Mutating an antibody Fv against a single-stranded DNA-binding protein

The target is a single-stranded DNA-binding protein from Mortierellaceae.

Target sequence: MVIIYLCHQPAIGSVRTLINKAIIVGRVGQDAETSQVGDRTVVHFSVATSETRKDDQDNLIQTTHWHRIVSWDQKRNPFLADRVHKGDLVYVEGPVHYKSYTGKDGTEKHLTEIVLKTFQSLSPKEHSKE

Starting Fv, with heavy (H:) and light (L:) chains each numbered sequentially: VH: QVQLVESGGGLVKPGGSLRLSCAASGFTEYGSWISWVRQAPGKGLEWVGRINIKSSSSTTDYAAPVKGRFTFSRDDSKNTLYLQMSSLKTEDTALYYCTTKVLDPEEFPPFPFYWGQGTLVTVSS VL: DIQMTQSPSSLSASVGDRVTITCRASQSIYSKLNWYQQKPGKAPKFLIYAADNLRGGVPSRFRGSGSGTDFTLTISSLQPEDFATYYCQQRYSIAWTFGQGTKVEIK

Modelled complex:
Amino acid sequence: MVIIYLCHQPAIGSVRTLINKAIIVGRVGQDAETSQVGDRTVVHFSVATSETRKDDQDNLIQTTHWHRIVSWDQKRNPFLADRVHKGDLVYVEGPVHYKSYTGKDGTEKHLTEIVLKTFQSLSPKEHSKE
Amino acid sequence: QVQLVESGGGLVKPGGSLRLSCAASGFTEYGSWISWVRQAPGKGLEWVGRINIKSSSSTTDYAAPVKGRFTFSRDDSKNTLYLQMSSLKTEDTALYYCTTKVLDPEEFPPFPFYWGQGTLVTVSS
Amino acid sequence: DIQMTQSPSSLSASVGDRVTITCRASQSIYSKLNWYQQKPGKAPKFLIYAADNLRGGVPSRFRGSGSGTDFTLTISSLQPEDFATYYCQQRYSIAWTFGQGTKVEIK
Repeated sequence: MVIIYLCHQPAIGSVRTLINKAIIVGRVGQDAETSQVGDRTVVHFSVATSETRKDDQDNLIQTTHWHRIVSWDQKRNPFLADRVHKGDLVYVEGPVHYKSYTGKDGTEKHLTEIVLKTFQSLSPKEHSKE
Repeated sequence: QVQLVESGGGLVKPGGSLRLSCAASGFTEYGSWISWVRQAPGKGLEWVGRINIKSSSSTTDYAAPVKGRFTFSRDDSKNTLYLQMSSLKTEDTALYYCTTKVLDPEEFPPFPFYWGQGTLVTVSS
Repeated sequence: DIQMTQSPSSLSASVGDRVTITCRASQSIYSKLNWYQQKPGKAPKFLIYAADNLRGGVPSRFRGSGSGTDFTLTISSLQPEDFATYYCQQRYSIAWTFGQGTKVEIK
């Protein structure tokens, strides 16, 4: 347990960088949406990844994980808002950010986002349209 | 959760003025546009315009039939948006709704559209 | 403006019937289309987001499909509470436009 944590800590003697990067290849869950924060546009979409494992009885269990993607890049955002569609296969890369908010029941809730730095569509037009 | 409550509807003569209010609450840090949509009696839905609730300059957009006659504004101290209507015509008679798309992490999909109950505007002589 | 054409304008159906409503956009709106249900004297009720994403709490007998210009709302087994008017709405452009509505009535 401690060993796993130590493997992720920056090494002593490296003062240039700390690393915070998630890399996801998966399917877009909904068309990209926009919101406005001050005078800036923020683009949101989700990306699904799936994993398969066997249980104690050799049954296949599939687990789907949803990753929230946000983009603050004002130059790229019009393209993302127009072109990122449900079902697209995408490559996304960027730092993980953790936020909190007050839930509907008044309790503190947590939200995890990947702030988009690198994006590539891996879906040709025939894969993302009928 | 997001709540929208419209008020200020009533009866007015052609050429008159009326101010509608939309009390808005429950938005997240990812605020959005508040849109106005109207519905004439027995008719479909028609977009009227929108105002950004988070922009410092209160950016607005208007539908062509109302441009120049309708003006959106906001009072952040009251969390209230206003639709000032002037030079009213009989074809402006409608139930006026405010509505918004907003990020709500507890919803699926997480971008629900919330609507108010509407406020009725009747323009007749 | 992007014109949204619904078909049919009205239909009569019995409880248990499959109902299909279509919506065509005058240009591609990708999947930026919502469906709403409206009963007399009520605000529109949001049903389907982005062509085919059912809002939580909406019965699974409702299904949306389509992309580009052609979209469909299907009710697989009509229930008494489903008699209402249904609207599609494009939200691709700043100026939203709605279909003219489809009234679903008891046969």

All structures and outcomes here are computed, and none has been tested by experiment.

1. Mutant H:p.Phe111Tyr; predicted target binding greatly diminished relative to the starting Fv, our first parent. In CDR-H3, H:Phe111 rests against target Glu33 and His44. With tyrosine, the complex cannot be modelled reliably, so the new contacts are unknown. The added hydroxyl may find too little room or no polar partner. The parent is kept.

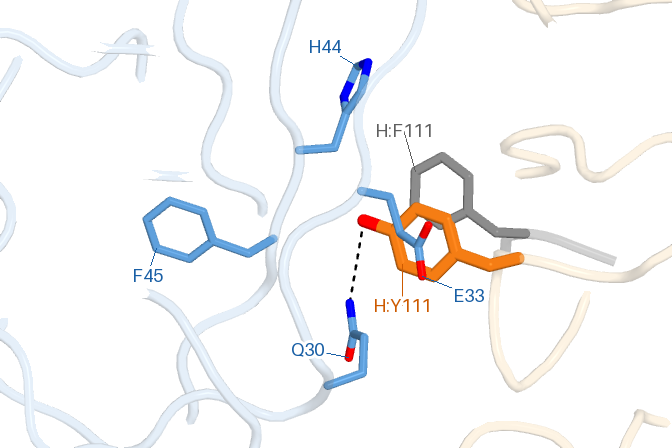
H:p.Phe111Tyr near target Gln30, Glu33, His44 and Phe45, with the old side chain gray, the new one orange and target residues blue. Each close-up shows one of several predicted models, with close polar atoms joined by dashes; the discussion ignores those that don't recur across predictions.

2. Variant H:p.Ser55Gly with H:p.Pro110Leu -> predicted affinity gain. Position 55 in CDR-H2 only grazes target Gly38 and Asp39 in either form, and position 110 in CDR-H3 gives up a faint contact with target Gln30. Elsewhere, H:Phe108 settles against target Ser46 and Arg68, and L:Tyr30 reaches target His127, while H:Asn52 and L:Asn53 loosen their hold. Exchanging glycine and proline residues alters backbone freedom, so the benefit may be indirect. Neither mutation can be credited alone, and both enter the new parent.

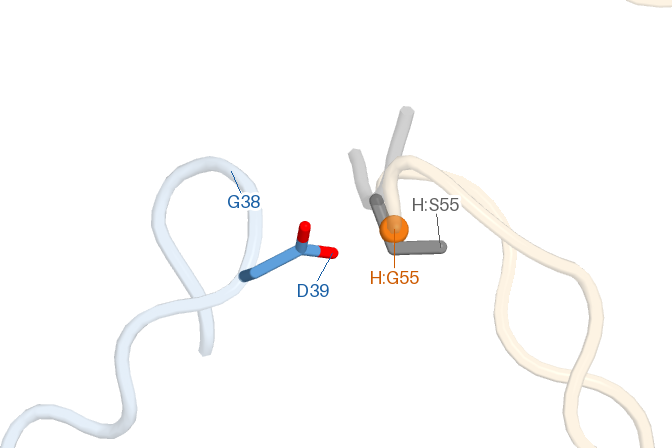
H:p.Ser55Gly beside target Gly38 and Asp39.

3. Annotation for H:p.Phe111Ser with L:p.Ser31Gly and L:p.Tyr49Phe: predicted to be affinity-reducing. In the parent, H:Phe111 lies against target Glu33 and His44, L:Ser31 makes a backbone hydrogen bond to target Asp31, and framework residue L:Tyr49 contacts target Gln30 and hydrogen-bonds to Glu33. The mutant has no dependable pose. Removing both a ring and a hydroxyl around Glu33 is a plausible cause, and all three mutations are dropped.

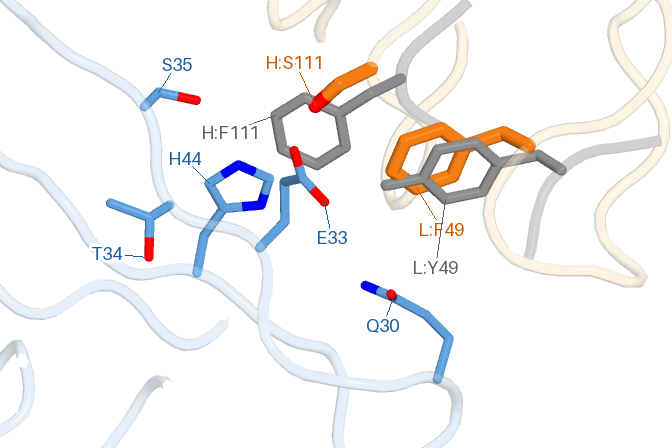
H:p.Phe111Ser and L:p.Tyr49Phe with target Gln30, Glu33, Thr34, Ser35 and His44.

4. Scoring L:p.Tyr30Trp suggests better binding to the target. In CDR-L1, the tyrosine leans on target His85 and His127, whereas the tryptophan holds only His85 in this model. Its broader ring may cover that histidine more effectively, though the contacts alone do not explain the gain. This mutant becomes the parent.

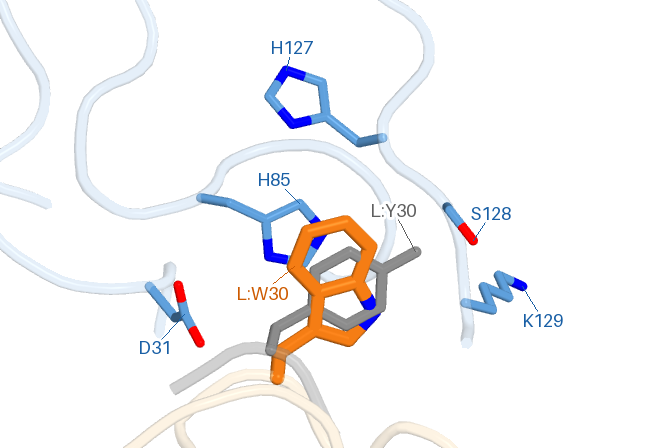
L:p.Tyr30Trp among target Asp31, His85, His127, Ser128 and Lys129.

5. Upon H:p.Gly55Arg, the complex with the target is predicted to form less readily. Glycine skims target Gly38 and Asp39, and arginine only brushes Asp39, forming no salt bridge. A nearby opposite charge is not enough: this site may suit a compact residue better than a long, flexible one. Glycine stays.

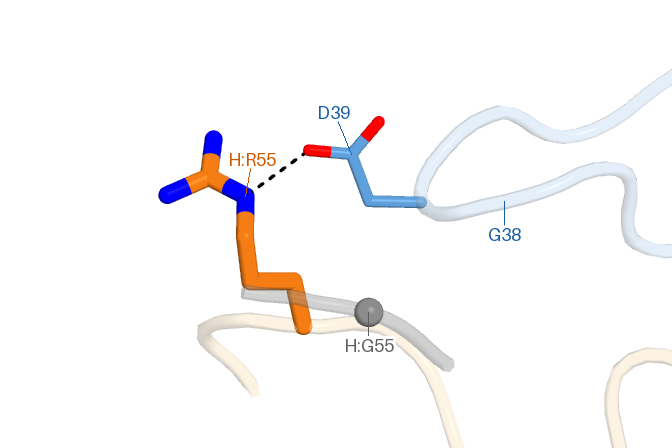
H:p.Gly55Arg next to target Gly38 and Asp39.

6. Mutant H:p.Pro112Ile; predicted target binding enhanced. Neither residue at this CDR-H3 position makes a lasting contact with the target. Along the loop, however, H:Leu103 comes to rest on target His44, while H:Phe108 leaves target Ser46. Releasing the proline's backbone constraint may let the loop seat itself better. The isoleucine is carried forward.

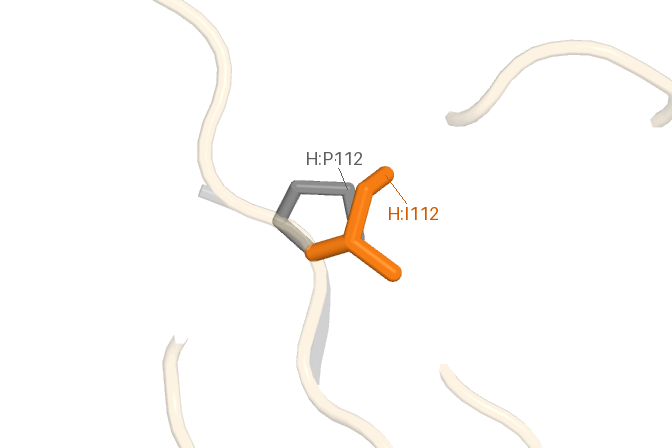
H:p.Pro112Ile, with no target residue near enough to be drawn.

7. Variant H:p.Ser56Ala with H:p.Phe108Val and L:p.Trp30Tyr -> large predicted affinity loss. H:Ser56 in CDR-H2 hydrogen-bonds to target Asp39 through both backbone and side chain, and alanine keeps neither bond. H:Phe108 lies against target His44 and Arg68, but valine meets target Trp66 instead. L:Tyr30 still touches target His85, yet undoes the favorable mutation of mutant 4. Each change could contribute, and the parent stands.

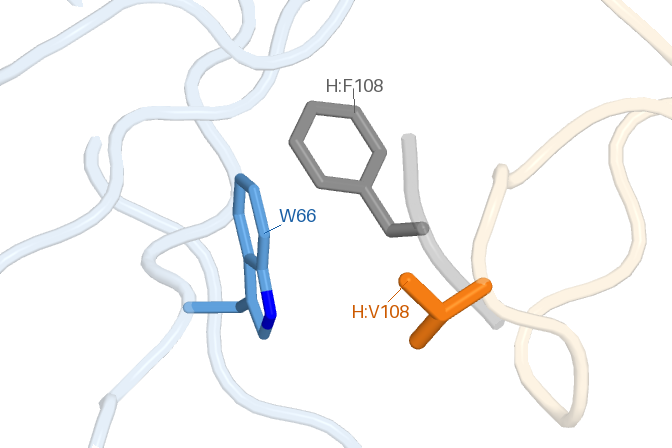
H:p.Phe108Val near target Trp66, with the old binder laid onto the new pose.

8. Annotation for H:p.Glu107Arg: predicted to be affinity-neutral. Reversing this CDR-H3 charge breaks a salt bridge to target Lys104, and the arginine finds no steady partner. H:Asp104 also loses Lys104, and H:Leu103 and H:Glu106 shed packing contacts. Meanwhile, H:Phe108 gains target Ser46 and Val70, and H:Pro109 gains target His44. The new packing may offset the lost charge pairs. The parent is unchanged.

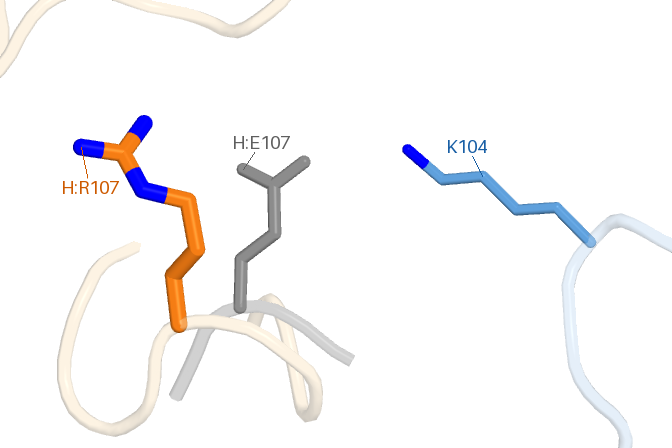
H:p.Glu107Arg with target Lys104.

9. Scoring H:p.Glu29Tyr with L:p.Ser31Arg suggests much poorer binding to the target. H:Glu29 in CDR-H1 sits at the fringe of target Gln36, Val37 and Lys99, and tyrosine loses even that. L:Arg31 keeps the backbone hydrogen bond to target Asp31 but presses against both Asp31 and target Lys86, bringing positive charges together. The L:Lys32 packing with Asp31 and the H:Leu103 packing with target His44 disappear. Repulsion is a likely contributor, though it is not isolated. Both mutations are discarded.

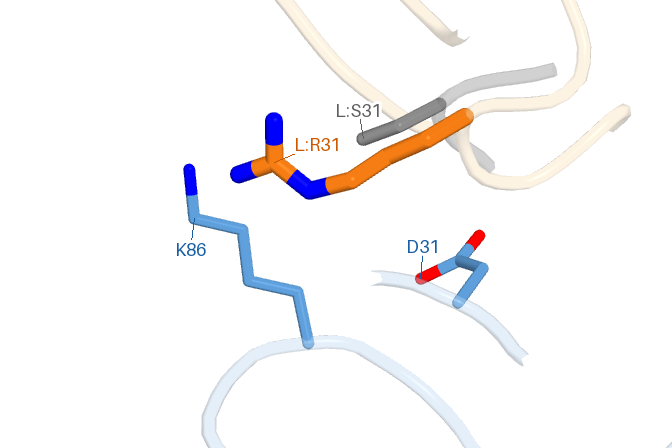
L:p.Ser31Arg with target Asp31 and Lys86.

10. Upon H:p.Ser32Phe with H:p.Phe108Ile, the complex is predicted to form less readily. Position 32 in CDR-H1 goes from a glancing contact with target Gln36 to packing against target Ser35 and His44, and H:Tyr30 picks up target Trp72. However, H:Ile108 trades target His44 and Arg68 for Trp66, as valine did, and H:Leu103 leaves His44. The new ring apparently does not make up for the rearranged CDR-H3. The parent is retained.

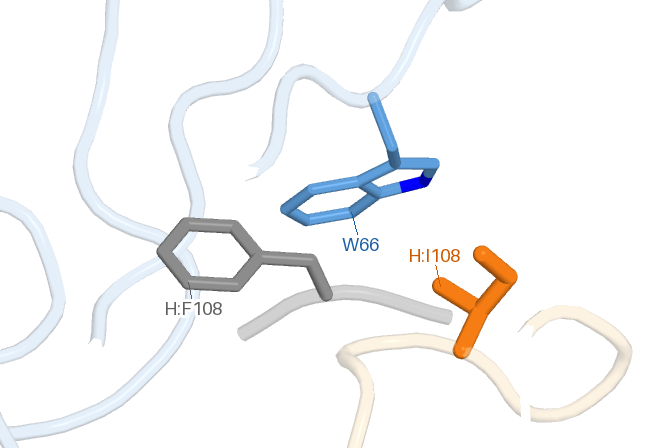
H:p.Phe108Ile near target Trp66, with the old binder superimposed on the new pose.

11. Mutant H:p.Asn52Gly; predicted target binding diminished. The asparagine has only a marginal contact with target Gln36, and glycine has none. More tellingly, H:Ser56 loses its hydrogen bonds to target Asp39, and H:Leu103 slips off target His44. H:Asn52 probably helps hold CDR-H2 in shape, showing how a residue can matter beyond its own contacts. It stays.

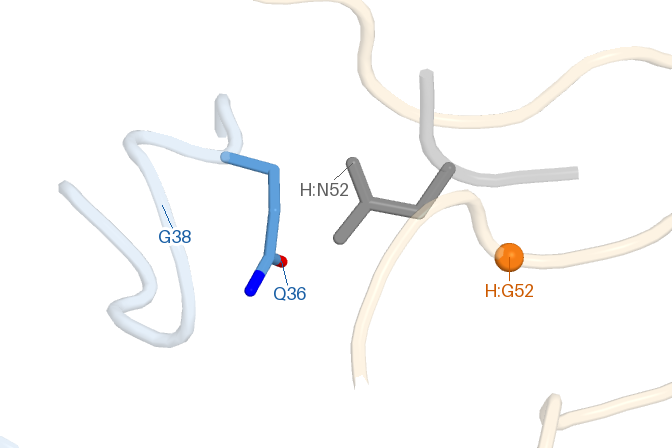
H:p.Asn52Gly near target Gln36 and Gly38.

12. Variant L:p.Trp30Ile -> predicted affinity loss. Both residues contact target His85, and H:Phe108 even regains target Ser46, so the pattern of contacts does not account for the result. Since tryptophan also outperforms tyrosine here, a large, flat surface probably suits this histidine best. Tryptophan remains in the parent.

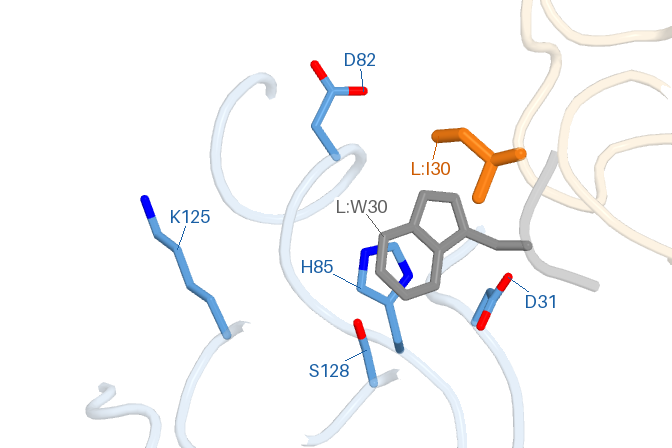
L:p.Trp30Ile among target Asp31, Asp82, His85, Lys125 and Ser128.

13. Annotation for H:p.Glu106Ile with L:p.Tyr92Phe: predicted to be strongly affinity-reducing. H:Glu106 nestles against target Tyr101, Gly103 and Lys104 and hydrogen-bonds to the Lys104 backbone. Isoleucine touches only target Lys109, and the salt bridges from H:Asp104 and H:Glu107 to Lys104 vanish. In CDR-L3, position 92 loses a slight contact with target Asp82. Despite new contacts from H:Tyr30 and L:Ala50, a nonpolar residue seems ill-suited to this lysine-rich patch, though the light-chain mutation may share the blame. Neither is kept.

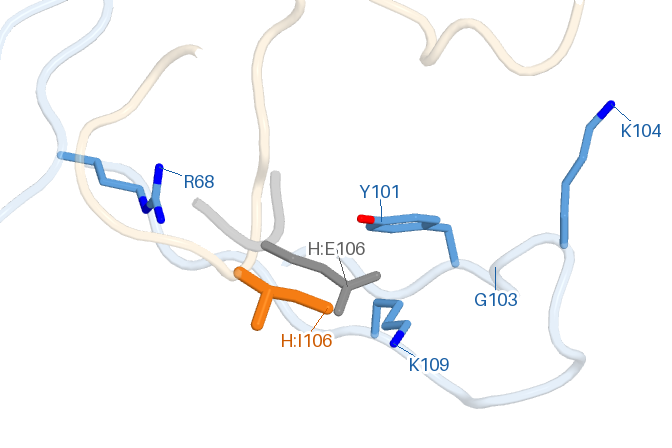
H:p.Glu106Ile with target Arg68, Tyr101, Gly103, Lys104 and Lys109.

14. Scoring H:p.Gly55Pro with H:p.Pro105Met and H:p.Glu106Asp suggests better binding to the target. H:Pro55 now fits against target Gly38 and Asp39, while H:Ile53 and H:Lys54 close in on target Gln36, perhaps because the loop is stiffer. H:Met105 keeps the backbone hydrogen bond to target Arg68 and the contact with Tyr101, and extends to target Leu111. H:Asp106 exchanges the glutamate's contacts for a hydrogen bond to Tyr101 and a salt bridge with target Lys109. H:Glu107 and H:Leu103 disengage. The individual contributions cannot be separated, and all three mutations pass into the parent.

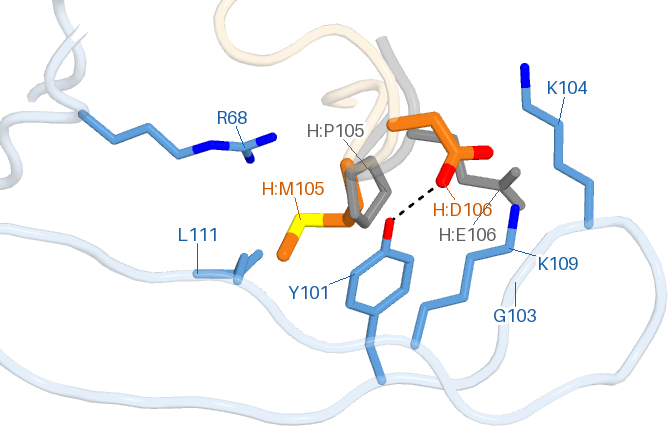
H:p.Glu106Asp and H:p.Pro105Met with target Arg68, Tyr101, Gly103, Lys104, Lys109 and Leu111.

15. Upon H:p.Lys101Tyr with H:p.Glu107Arg and L:p.Lys32Arg, the complex is predicted to form less readily. H:Lys101 in CDR-H3 forms a salt bridge with target Glu33 and a hydrogen bond to the target Thr34 backbone, whereas tyrosine merely grazes Thr34. Position 107 is out of steady contact in both forms. Position 32 in CDR-L1 moves its salt bridge from Glu33 to target Asp31. Glu33 thus loses both lysine partners, a possible cause of the decline amid smaller packing shifts. The parent stands.

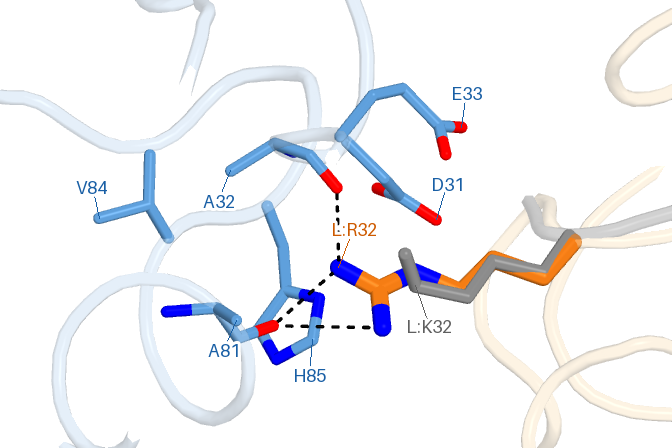
L:p.Lys32Arg with target Asp31, Ala32, Glu33, Ala81, Val84 and His85.

16. Mutant H:p.Phe108Ile with L:p.Arg55Glu; predicted target binding greatly diminished. H:Phe108 spans target His44, Arg68 and Val70, but isoleucine reaches only Arg68. H:Tyr30 also loses target Val37, His44 and Lys99. Light-chain position 55 has no lasting target contact either way, although its charge reversal could act indirectly. Every mutant that replaces H:Phe108 fares worse, which suggests the ring matters, but each also carries other changes. Both mutations are dropped.

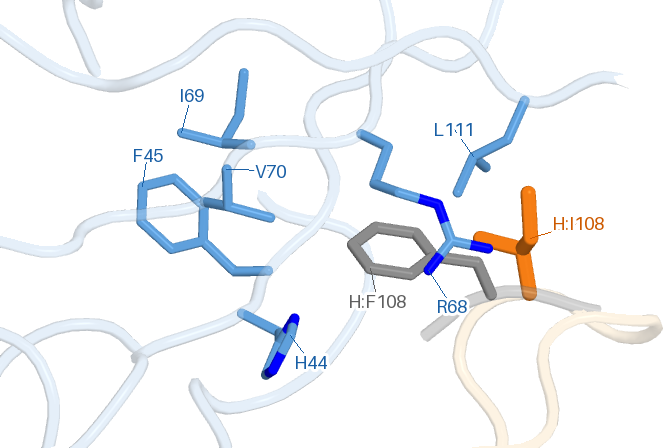
H:p.Phe108Ile among target His44, Phe45, Arg68, Ile69, Val70 and Leu111.

17. Variant L:p.Lys32Arg -> predicted affinity parity. Arginine keeps the packing with target Asp31 and the hydrogen bond to the target Ala32 backbone. It shifts the salt bridge from target Glu33 to Asp31 and adds a hydrogen bond to the target Ala81 backbone, apparently an even trade. With H:p.Glu107Arg also neutral on an earlier parent, H:p.Lys101Tyr becomes the likeliest cause of the loss in mutant 15. The parent keeps its lysine.

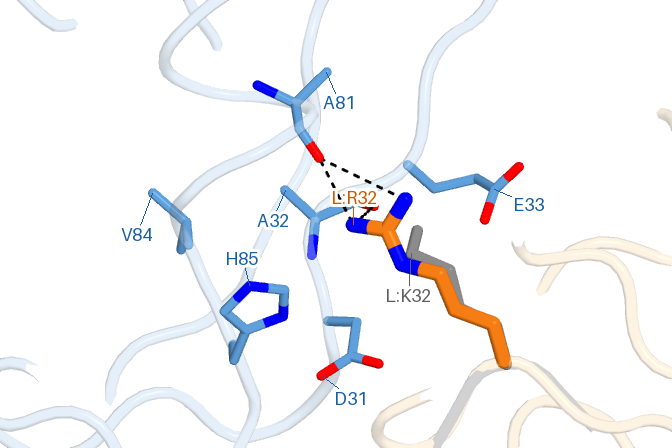
L:p.Lys32Arg beside target Asp31, Ala32, Glu33, Ala81, Val84 and His85.

The best design overall is mutant 14, which has a confidently modelled interface and is predicted to bind far better than the starting Fv. It carries H:p.Ser55Pro, H:p.Pro105Met, H:p.Glu106Asp, H:p.Pro110Leu, H:p.Pro112Ile and L:p.Tyr30Trp.

Final sequence: VH: QVQLVESGGGLVKPGGSLRLSCAASGFTEYGSWISWVRQAPGKGLEWVGRINIKPSSSTTDYAAPVKGRFTFSRDDSKNTLYLQMSSLKTEDTALYYCTTKVLDMDEFPLFIFYWGQGTLVTVSS VL: DIQMTQSPSSLSASVGDRVTITCRASQSIWSKLNWYQQKPGKAPKFLIYAADNLRGGVPSRFRGSGSGTDFTLTISSLQPEDFATYYCQQRYSIAWTFGQGTKVEIK

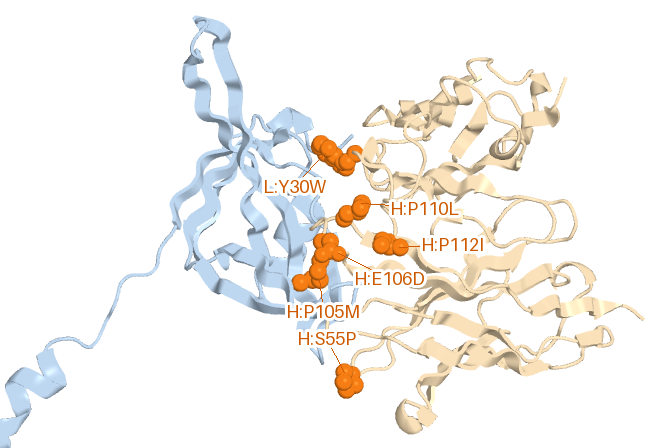
The final complex, with the target pale blue, the binder pale orange and side chains that differ from the start as orange spheres.

For this target, the predictions favor charges matched to each patch. H:Lys101, L:Lys32 and L:Arg91 surround target Glu33, with arginine an acceptable alternative at L:32. Acidic H:Asp104, H:Asp106 and L:Asp52 answer target Lys104, Lys109 and Lys86, respectively, while the charge at H:107 appears dispensable.

They also favor aromatic rings: H:Phe108 across target His44, Arg68 and Val70, H:Phe111 against Glu33, H:Tyr30 by Val37 and His44, and L:Trp30 on His85. Flexible, nonpolar H:Met105 reaches target Tyr101 and Leu111. Facing target Gln36 to Asp39, the preferred CDR-H2 has a supporting H:Asn52, a compact H:Pro55 and a hydrogen-bonding H:Ser56. Away from direct contact, isoleucine is preferred to proline at H:112.

The clearest things to avoid, each tested alone, are tyrosine at H:111, arginine at H:55, glycine at H:52 and a smaller side chain at L:30. With less certainty, because they come in combinations, the predictions also disfavor branched aliphatic residues at H:108, losing the charge at H:101 or H:106, and placing a positive charge at L:31 beside target Lys86.